User: A loop methionine sits among the strands of a site on the target, a DUF3168 domain-containing protein from Pseudomonas.

Target: MSRSLCLTREYLGVTTRIECAVLPLAGDQGLWTLICIAGMSARQPSAIKAQGPFHGPLVVEEILDEIAESLAGQGYGACNEPLIWRVHAQAELRRLNGDSGHSRVVHLSWPES

Starting minibinder: SAEEEAKRLVEEVKKTGSLKAIAEKLYEKTGVDFTLPDEWKSPEPKKILDEFLDAVEKVKKAWAAGLKGDPEADRPLVDFLARIIAQ

Modelled complex:
Amino acid sequence: MSRSLCLTREYLGVTTRIECAVLPLAGDQGLWTLICIAGMSARQPSAIKAQGPFHGPLVVEEILDEIAESLAGQGYGACNEPLIWRVHAQAELRRLNGDSGHSRVVHLSWPES
Amino acid sequence: SAEEEAKRLVEEVKKTGSLKAIAEKLYEKTGVDFTLPDEWKSPEPKKILDEFLDAVEKVKKAWAAGLKGDPEADRPLVDFLARIIAQ
Repeated sequence: MSRSLCLTREYLGVTTRIECAVLPLAGDQGLWTLICIAGMSARQPSAIKAQGPFHGPLVVEEILDEIAESLAGQGYGACNEPLIWRVHAQAELRRLNGDSGHSRVVHLSWPES
Repeated sequence: SAEEEAKRLVEEVKKTGSLKAIAEKLYEKTGVDFTLPDEWKSPEPKKILDEFLDAVEKVKKAWAAGLKGDPEADRPLVDFLARIIAQ
């Protein structure tokens, strides 16, 4: 069973957002990942992180709980809004499964000297 | 000019209480997102982040001390922003 979480905070007058999802990897090997996406709310995400692979979803959900606790200490609270970065999460999942995609975090592709 | 744009950004913070426009400009120019959790900030742009937050703190202290109407109180943040806009 996959789980997702949306957290927001107000920081220096800016609403920031983190979306996390517990997702299975392809190949039916019982492997799971945690994908977290962060940025200013209603904007392109500025960071995407993946952790894993892990055996089974329960350990990943435990890691997500620890992350949520740490983020609560930084001022994040739960939000009930629909996820806005599903496309970015799916692109990262495709990358982890060996597929390629163009929905990488934008800052990785654009700041050039 | 970069200084004129920096001054406009700081005036918007005074009017709205929000650093949103500054956050967007800083990210556009440097790739730094000061809104990320501490664990997610890259070490290399941390110097820019530290300089930004220091400038913000100086200006906030001056505004709290009643100097919000004094353009010289804005200089730490205006100067920082003008430098990054000019890049």

How do they meet?

Model: Every structure here is modelled and every binding effect computed, with nothing measured. The binder's second helix rests against that methionine, Met40, while its loop from Asp33 to Trp40 runs across the target's strands. A variant replaces the parent sequence only when it is predicted to bind better.

User: Does D33M+F34Q help, hurt or do neither?

Model: It is predicted to hurt badly. In the parent, binder Asp33 hydrogen-bonds to target Ser46, and Phe34 lies against target Tyr11 and Leu12. The variant has no reliable placement, and either change could be responsible.

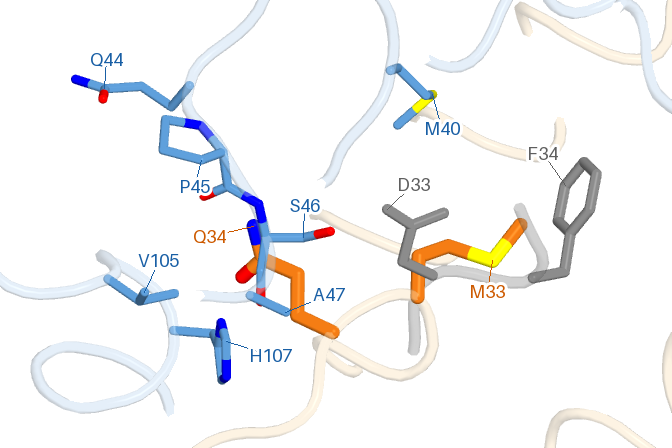
D33M+F34Q overlaid on the parent's pose, with old side chains gray, new ones orange, and target residues including Met40 and Ser46 blue. The close-ups each come from a single predicted structure, whose polar contacts are dashed; the discussion ignores those that don't recur across predictions.

User: How does D33N+L36V rank against the parent sequence?

Model: Below it in predicted binding, with an uncertain pose. Binder Leu36 normally covers target Ala38 and Ala47. Valine may fall short of them, though Asp33 also loses its charge.

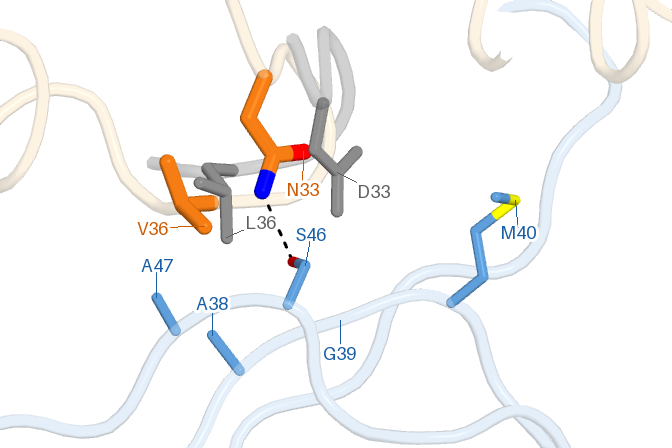
D33N+L36V near target Ala38, Ser46 and Ala47.

User: How does D33E alone alter the interaction?

Model: The predicted interaction weakens. No dependable pose emerges, but glutamate keeps the charge, which suggests that aspartate's shorter reach suits target Ser46.

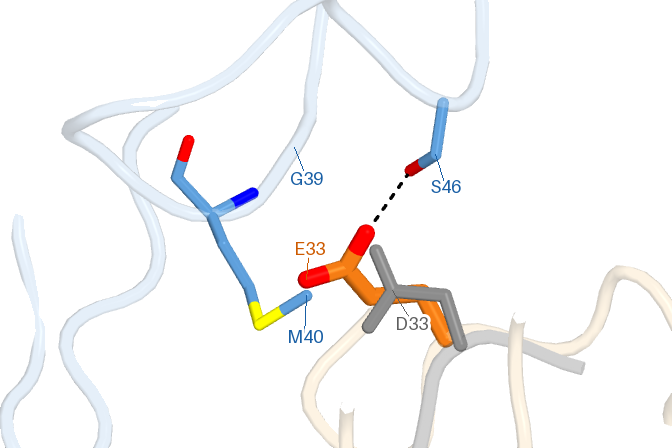
D33E beside target Gly39, Met40 and Ser46.

User: How would you rate S18N+L19P?

Model: It is expected to hurt. In the parent, loop residues Ser18 and Leu19 hydrogen-bond to the backbone of target Gly13 and Leu12, respectively. Proline, rigid and lacking an amide hydrogen, may disrupt this pairing, but the new geometry is unclear and S18N could contribute.

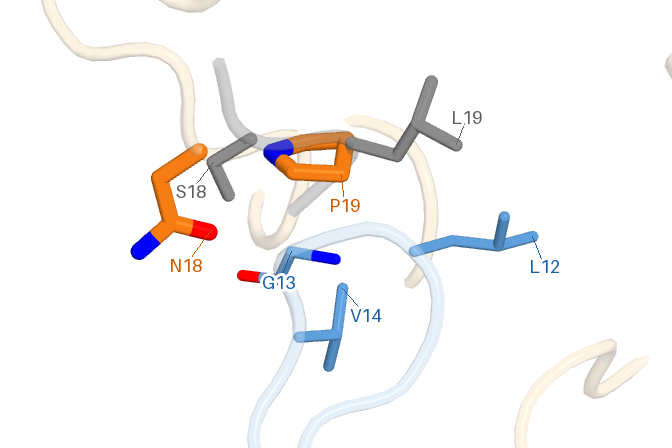
S18N+L19P with target Leu12, Gly13 and Val14.

User: Where does Y27S+W40G rank?

Model: Far below the parent in predicted binding. Binder Trp40 spreads over target Ile18, Cys36, Ile37, Ala38, Ala47 and Lys49, while the helix's Tyr27 meets target Ser46. Removing both rings probably sacrifices much buried surface, although the variant cannot be placed reliably.

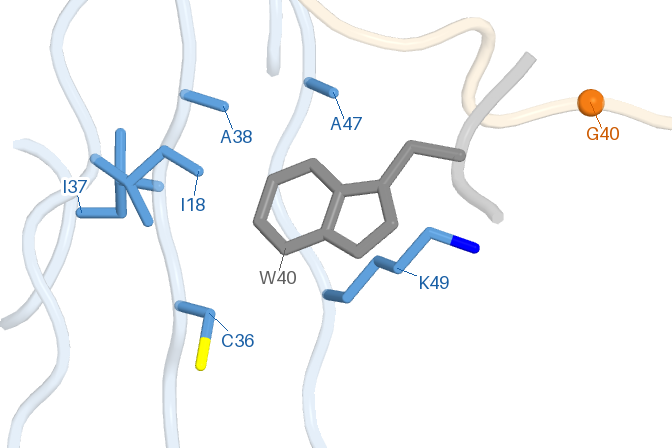
W40G overlaid on the parent's pose, amid target Ile18, Cys36, Ala38 and Lys49.

User: What does K20W+Y27T do to the interaction?

Model: It greatly diminishes the computed interaction. Binder Lys20, on the second helix, only grazes target Val14 beforehand. Added bulk there or the loss of Tyr27's ring could be to blame, and no trustworthy pose settles it.

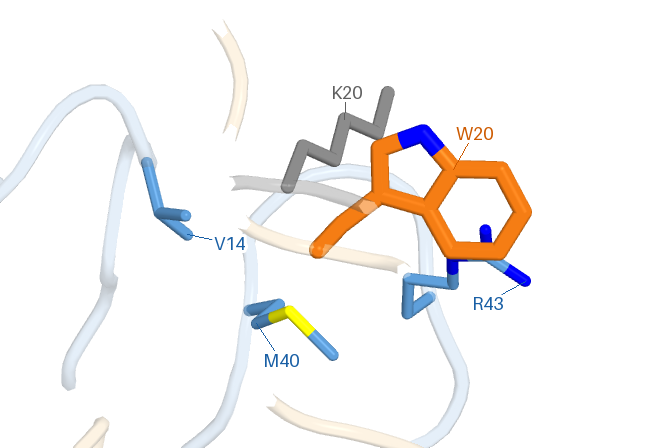
K20W near target Val14, Met40 and Arg43.

User: Is L36M helpful, harmful or neutral?

Model: Harmful, by prediction. Its pose is unresolved, but since methionine is also hydrophobic, target Ala38 and Ala47 seem to favor leucine's branched shape.

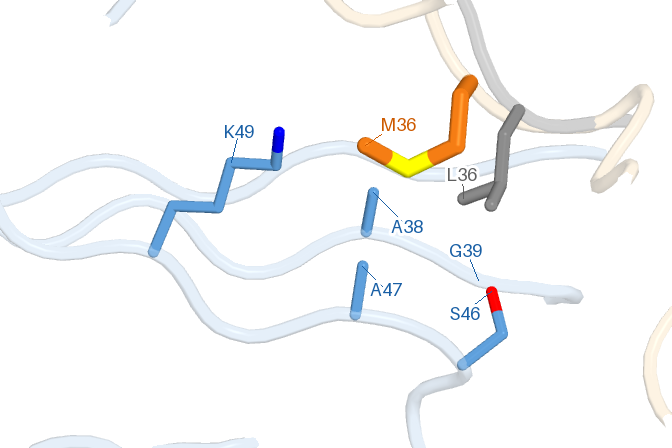
L36M beside target Ala38, Ala47 and Lys49.

User: How does Y27K compare with the parent sequence?

Model: It is predicted to rank lower. A flexible, charged lysine probably replaces the ring poorly against target Ser46, though its own contacts are uncertain.

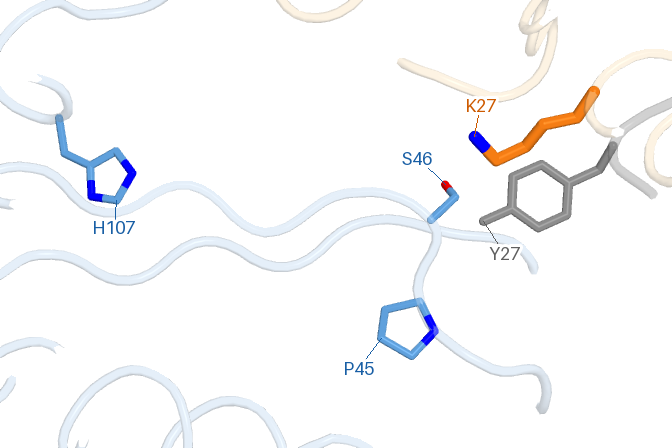
Y27K with target Pro45, Ser46 and His107.

User: What effect does D38P+E39V have?

Model: Modelled binding weakens. In the parent's loop, the Asp38 backbone hydrogen-bonds to target Gln74, and Glu39 to target Ser70 and Gln74. Proline and valine both restrict the backbone and might strain this loop, but there is no firm pose to confirm that.

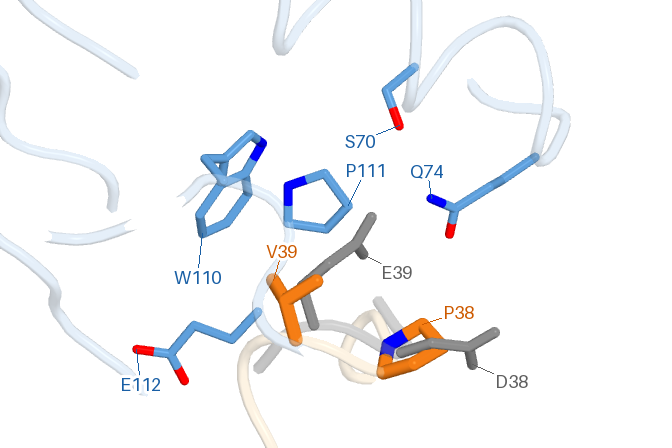
D38P+E39V near target Ser70 and Gln74.

User: Does S18M help or hurt?

Model: It hurts predicted binding. Methionine loses serine's hydrogen bond to target Gly13 and only brushes that residue. The backbone bond from binder Leu19 to target Leu12 also goes, though binder Asp38 gains contact with target Gln74. A small polar serine apparently keeps the two loops aligned.

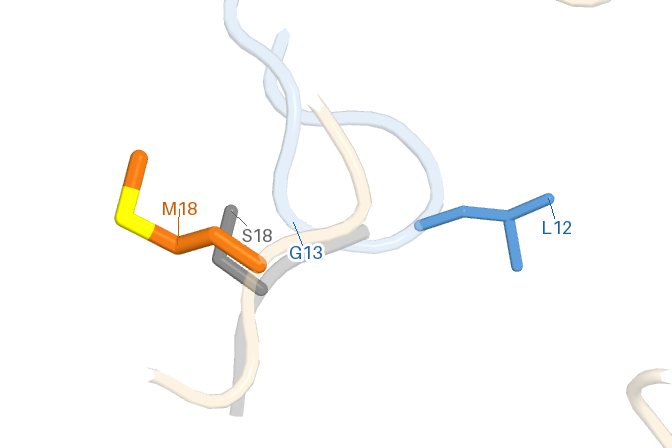
S18M beside target Leu12 and Gly13.

User: Where should E39G be ranked?

Model: Above the parent in predicted binding, so it carries forward. Glycine gives up the bonds to target Ser70 and Gln74 and just skims target Lys49. Elsewhere, binder Lys20 gains a hydrogen bond to the target's Met40 backbone, and binder Glu24 settles against Met40. Binder Thr35 trades packing for a backbone hydrogen bond with target Thr16, while Trp40 leaves target Ile37. Glycine's flexibility may let the whole binder seat better.

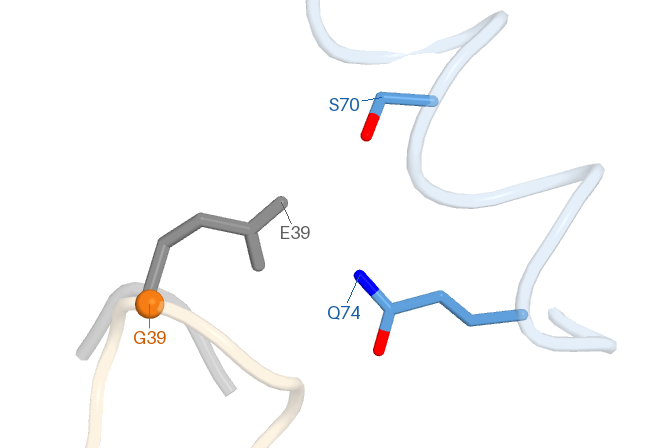
E39G with target Ser70 and Gln74.

User: How does adding L19Y+E24M alter the interaction?

Model: It greatly enhances the predicted interaction, and this becomes the parent sequence. Binder Tyr19 keeps leucine's backbone bond and packing with target Leu12, Met24 lies against target Met40 as glutamate does, and binder Lys20 now packs there too. A broader ring and an uncharged side chain may better suit these hydrophobic partners. The contacts differ too little to explain so large a gain, and neither change is tested alone.

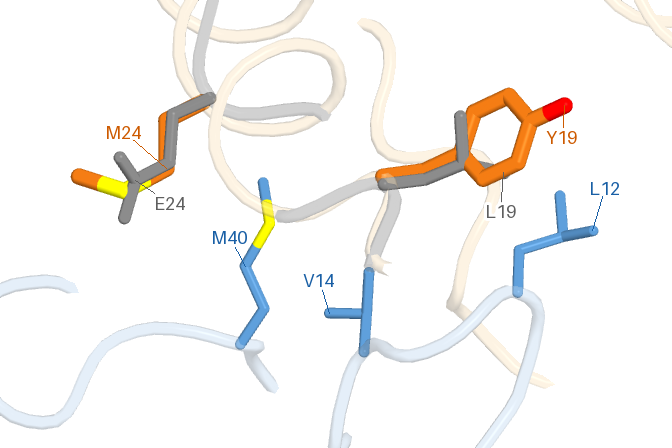
L19Y+E24M near target Leu12, Val14 and Met40.

User: How do you rate K20E?

Model: It is predicted to hurt. Glutamate forms a salt bridge with target Arg43 but forfeits lysine's contacts with target Val14 and Met40, including the hydrogen bond. Binder Tyr27 also leaves Met40. Enclosing that methionine seems to matter more than the new charge pair.

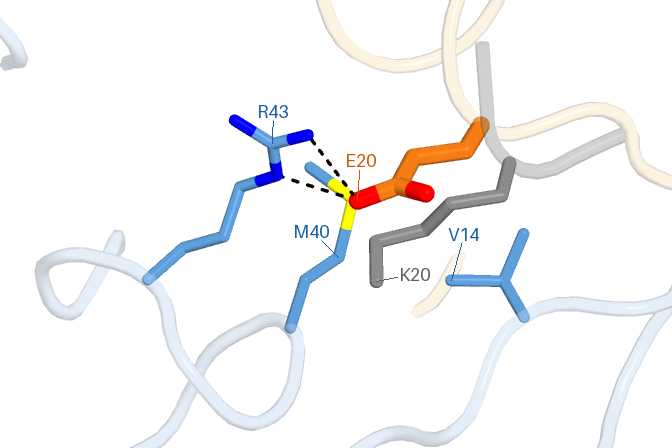
K20E beside target Val14, Met40 and Arg43.

User: Where does A23V+T35A stand against the parent?

Model: Far below it in the predictions, with a shifted pose. Binder position 23, in the helix, moves from target Met40 to Val14. Ala35 touches target Thr16 and Gly39 but lacks Thr35's hydrogen bonds to target Arg9, Thr16 and Tyr76, made mostly through its backbone. Crowding by valine or loss of the hydroxyl could drive the shift.

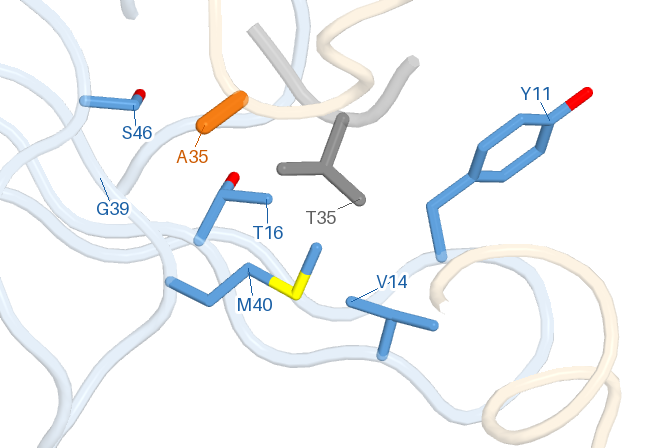
T35A among target Val14, Thr16 and Gly39.

User: What happens to the interaction with S18K+Y19I?

Model: It is expected to weaken sharply. Binder Lys18 finds no lasting partner, and Ile19 still touches target Leu12 but without the backbone bond. The binder shifts, and its Lys20 and Ala23 lose target Met40. This echoes the S18M round, although Y19I may share the blame.

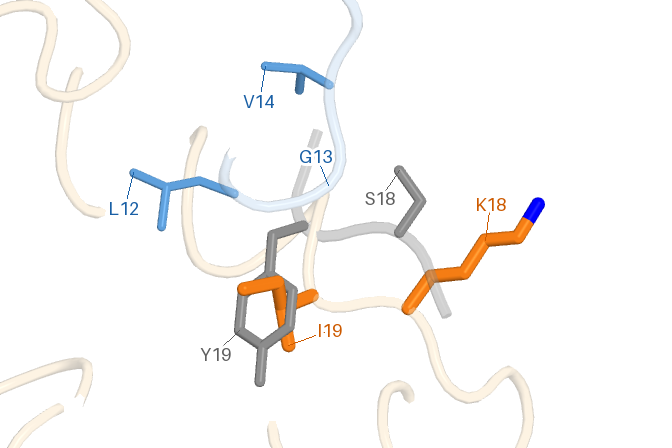
S18K+Y19I with target Leu12, Gly13 and Val14.

User: Does S18Y+P37N help, hurt or do neither?

Model: It hurts predicted binding severely, leaving no credible pose. The parent's Pro37 nestles among target Ile18, Leu71 and Tyr76, a hydrophobic patch that probably suits asparagine poorly. Replacing binder Ser18 may also be costly.

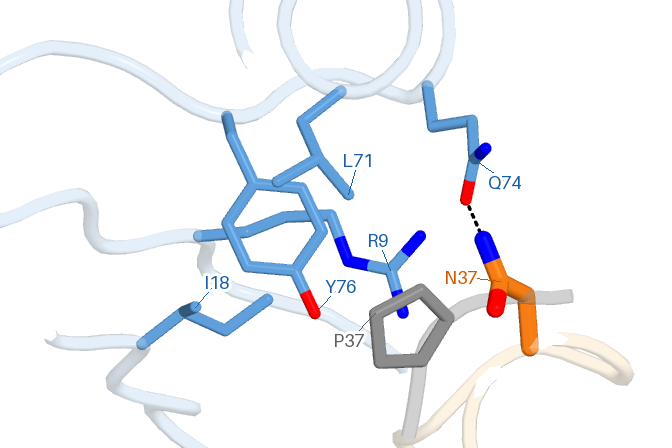
P37N amid target Ile18, Leu71 and Tyr76.

User: How does A23I+F34N rank?

Model: Far below the parent in computed binding. Binder Ile23 reaches target Leu12 as well as Met40, while Asn34 swaps the ring's packing against target Tyr11 and Leu12 for a backbone hydrogen bond to Tyr11. Binder Ser18 and Lys20 lose their hydrogen bonds, and extra packing by Trp40 does not compensate. Either the missing ring or the bulk at position 23 could explain this.

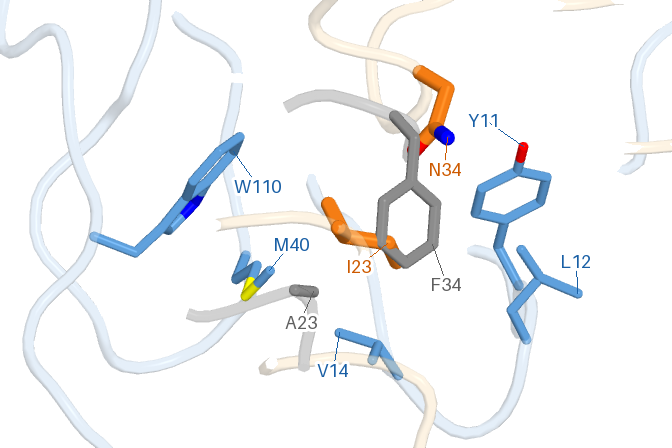
A23I+F34N near target Tyr11, Leu12 and Met40.

User: Which design is best overall?

Model: L19Y+E24M+E39G, which is predicted to bind far better than the start and has a confidently modelled interface.

Final sequence: SAEEEAKRLVEEVKKTGSYKAIAMKLYEKTGVDFTLPDGWKSPEPKKILDEFLDAVEKVKKAWAAGLKGDPEADRPLVDFLARIIAQ

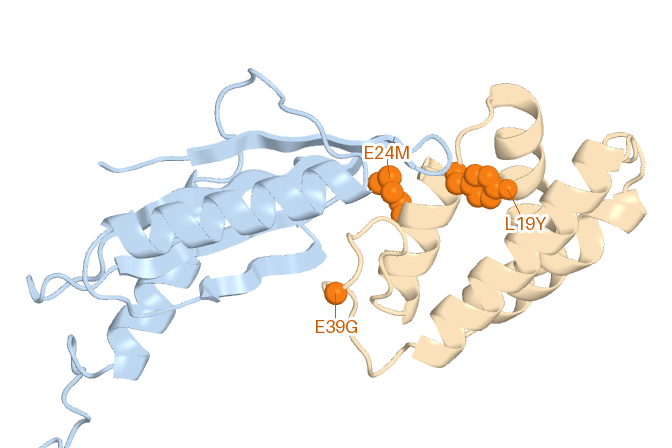
The final complex, with the target pale blue, the binder pale orange and the L19Y+E24M+E39G changes as orange spheres.

User: What does this target want from a binder?

Model: The predictions favor hydrophobic cover held in register by hydrogen bonds. On the binder, that means a small polar Ser18 and an aromatic Tyr19 along target Gly13 and Leu12, with a long Lys20, small Ala23, nonpolar Met24 and aromatic Tyr27 around target Met40.

In the following binder loop, they favor a short Asp33 at target Ser46, a hydrogen-bonding Thr35, a flexible Gly39, and hydrophobic Phe34, Leu36, Pro37 and Trp40. The preferences at 19, 23, 24, 34, 35, 37 and 40 rest on paired changes and are less certain.

They disfavor longer side chains at binder positions 18 and 33, glutamate at 20, lysine at 27, methionine at 36, and combinations that strip the interface of its aromatic rings.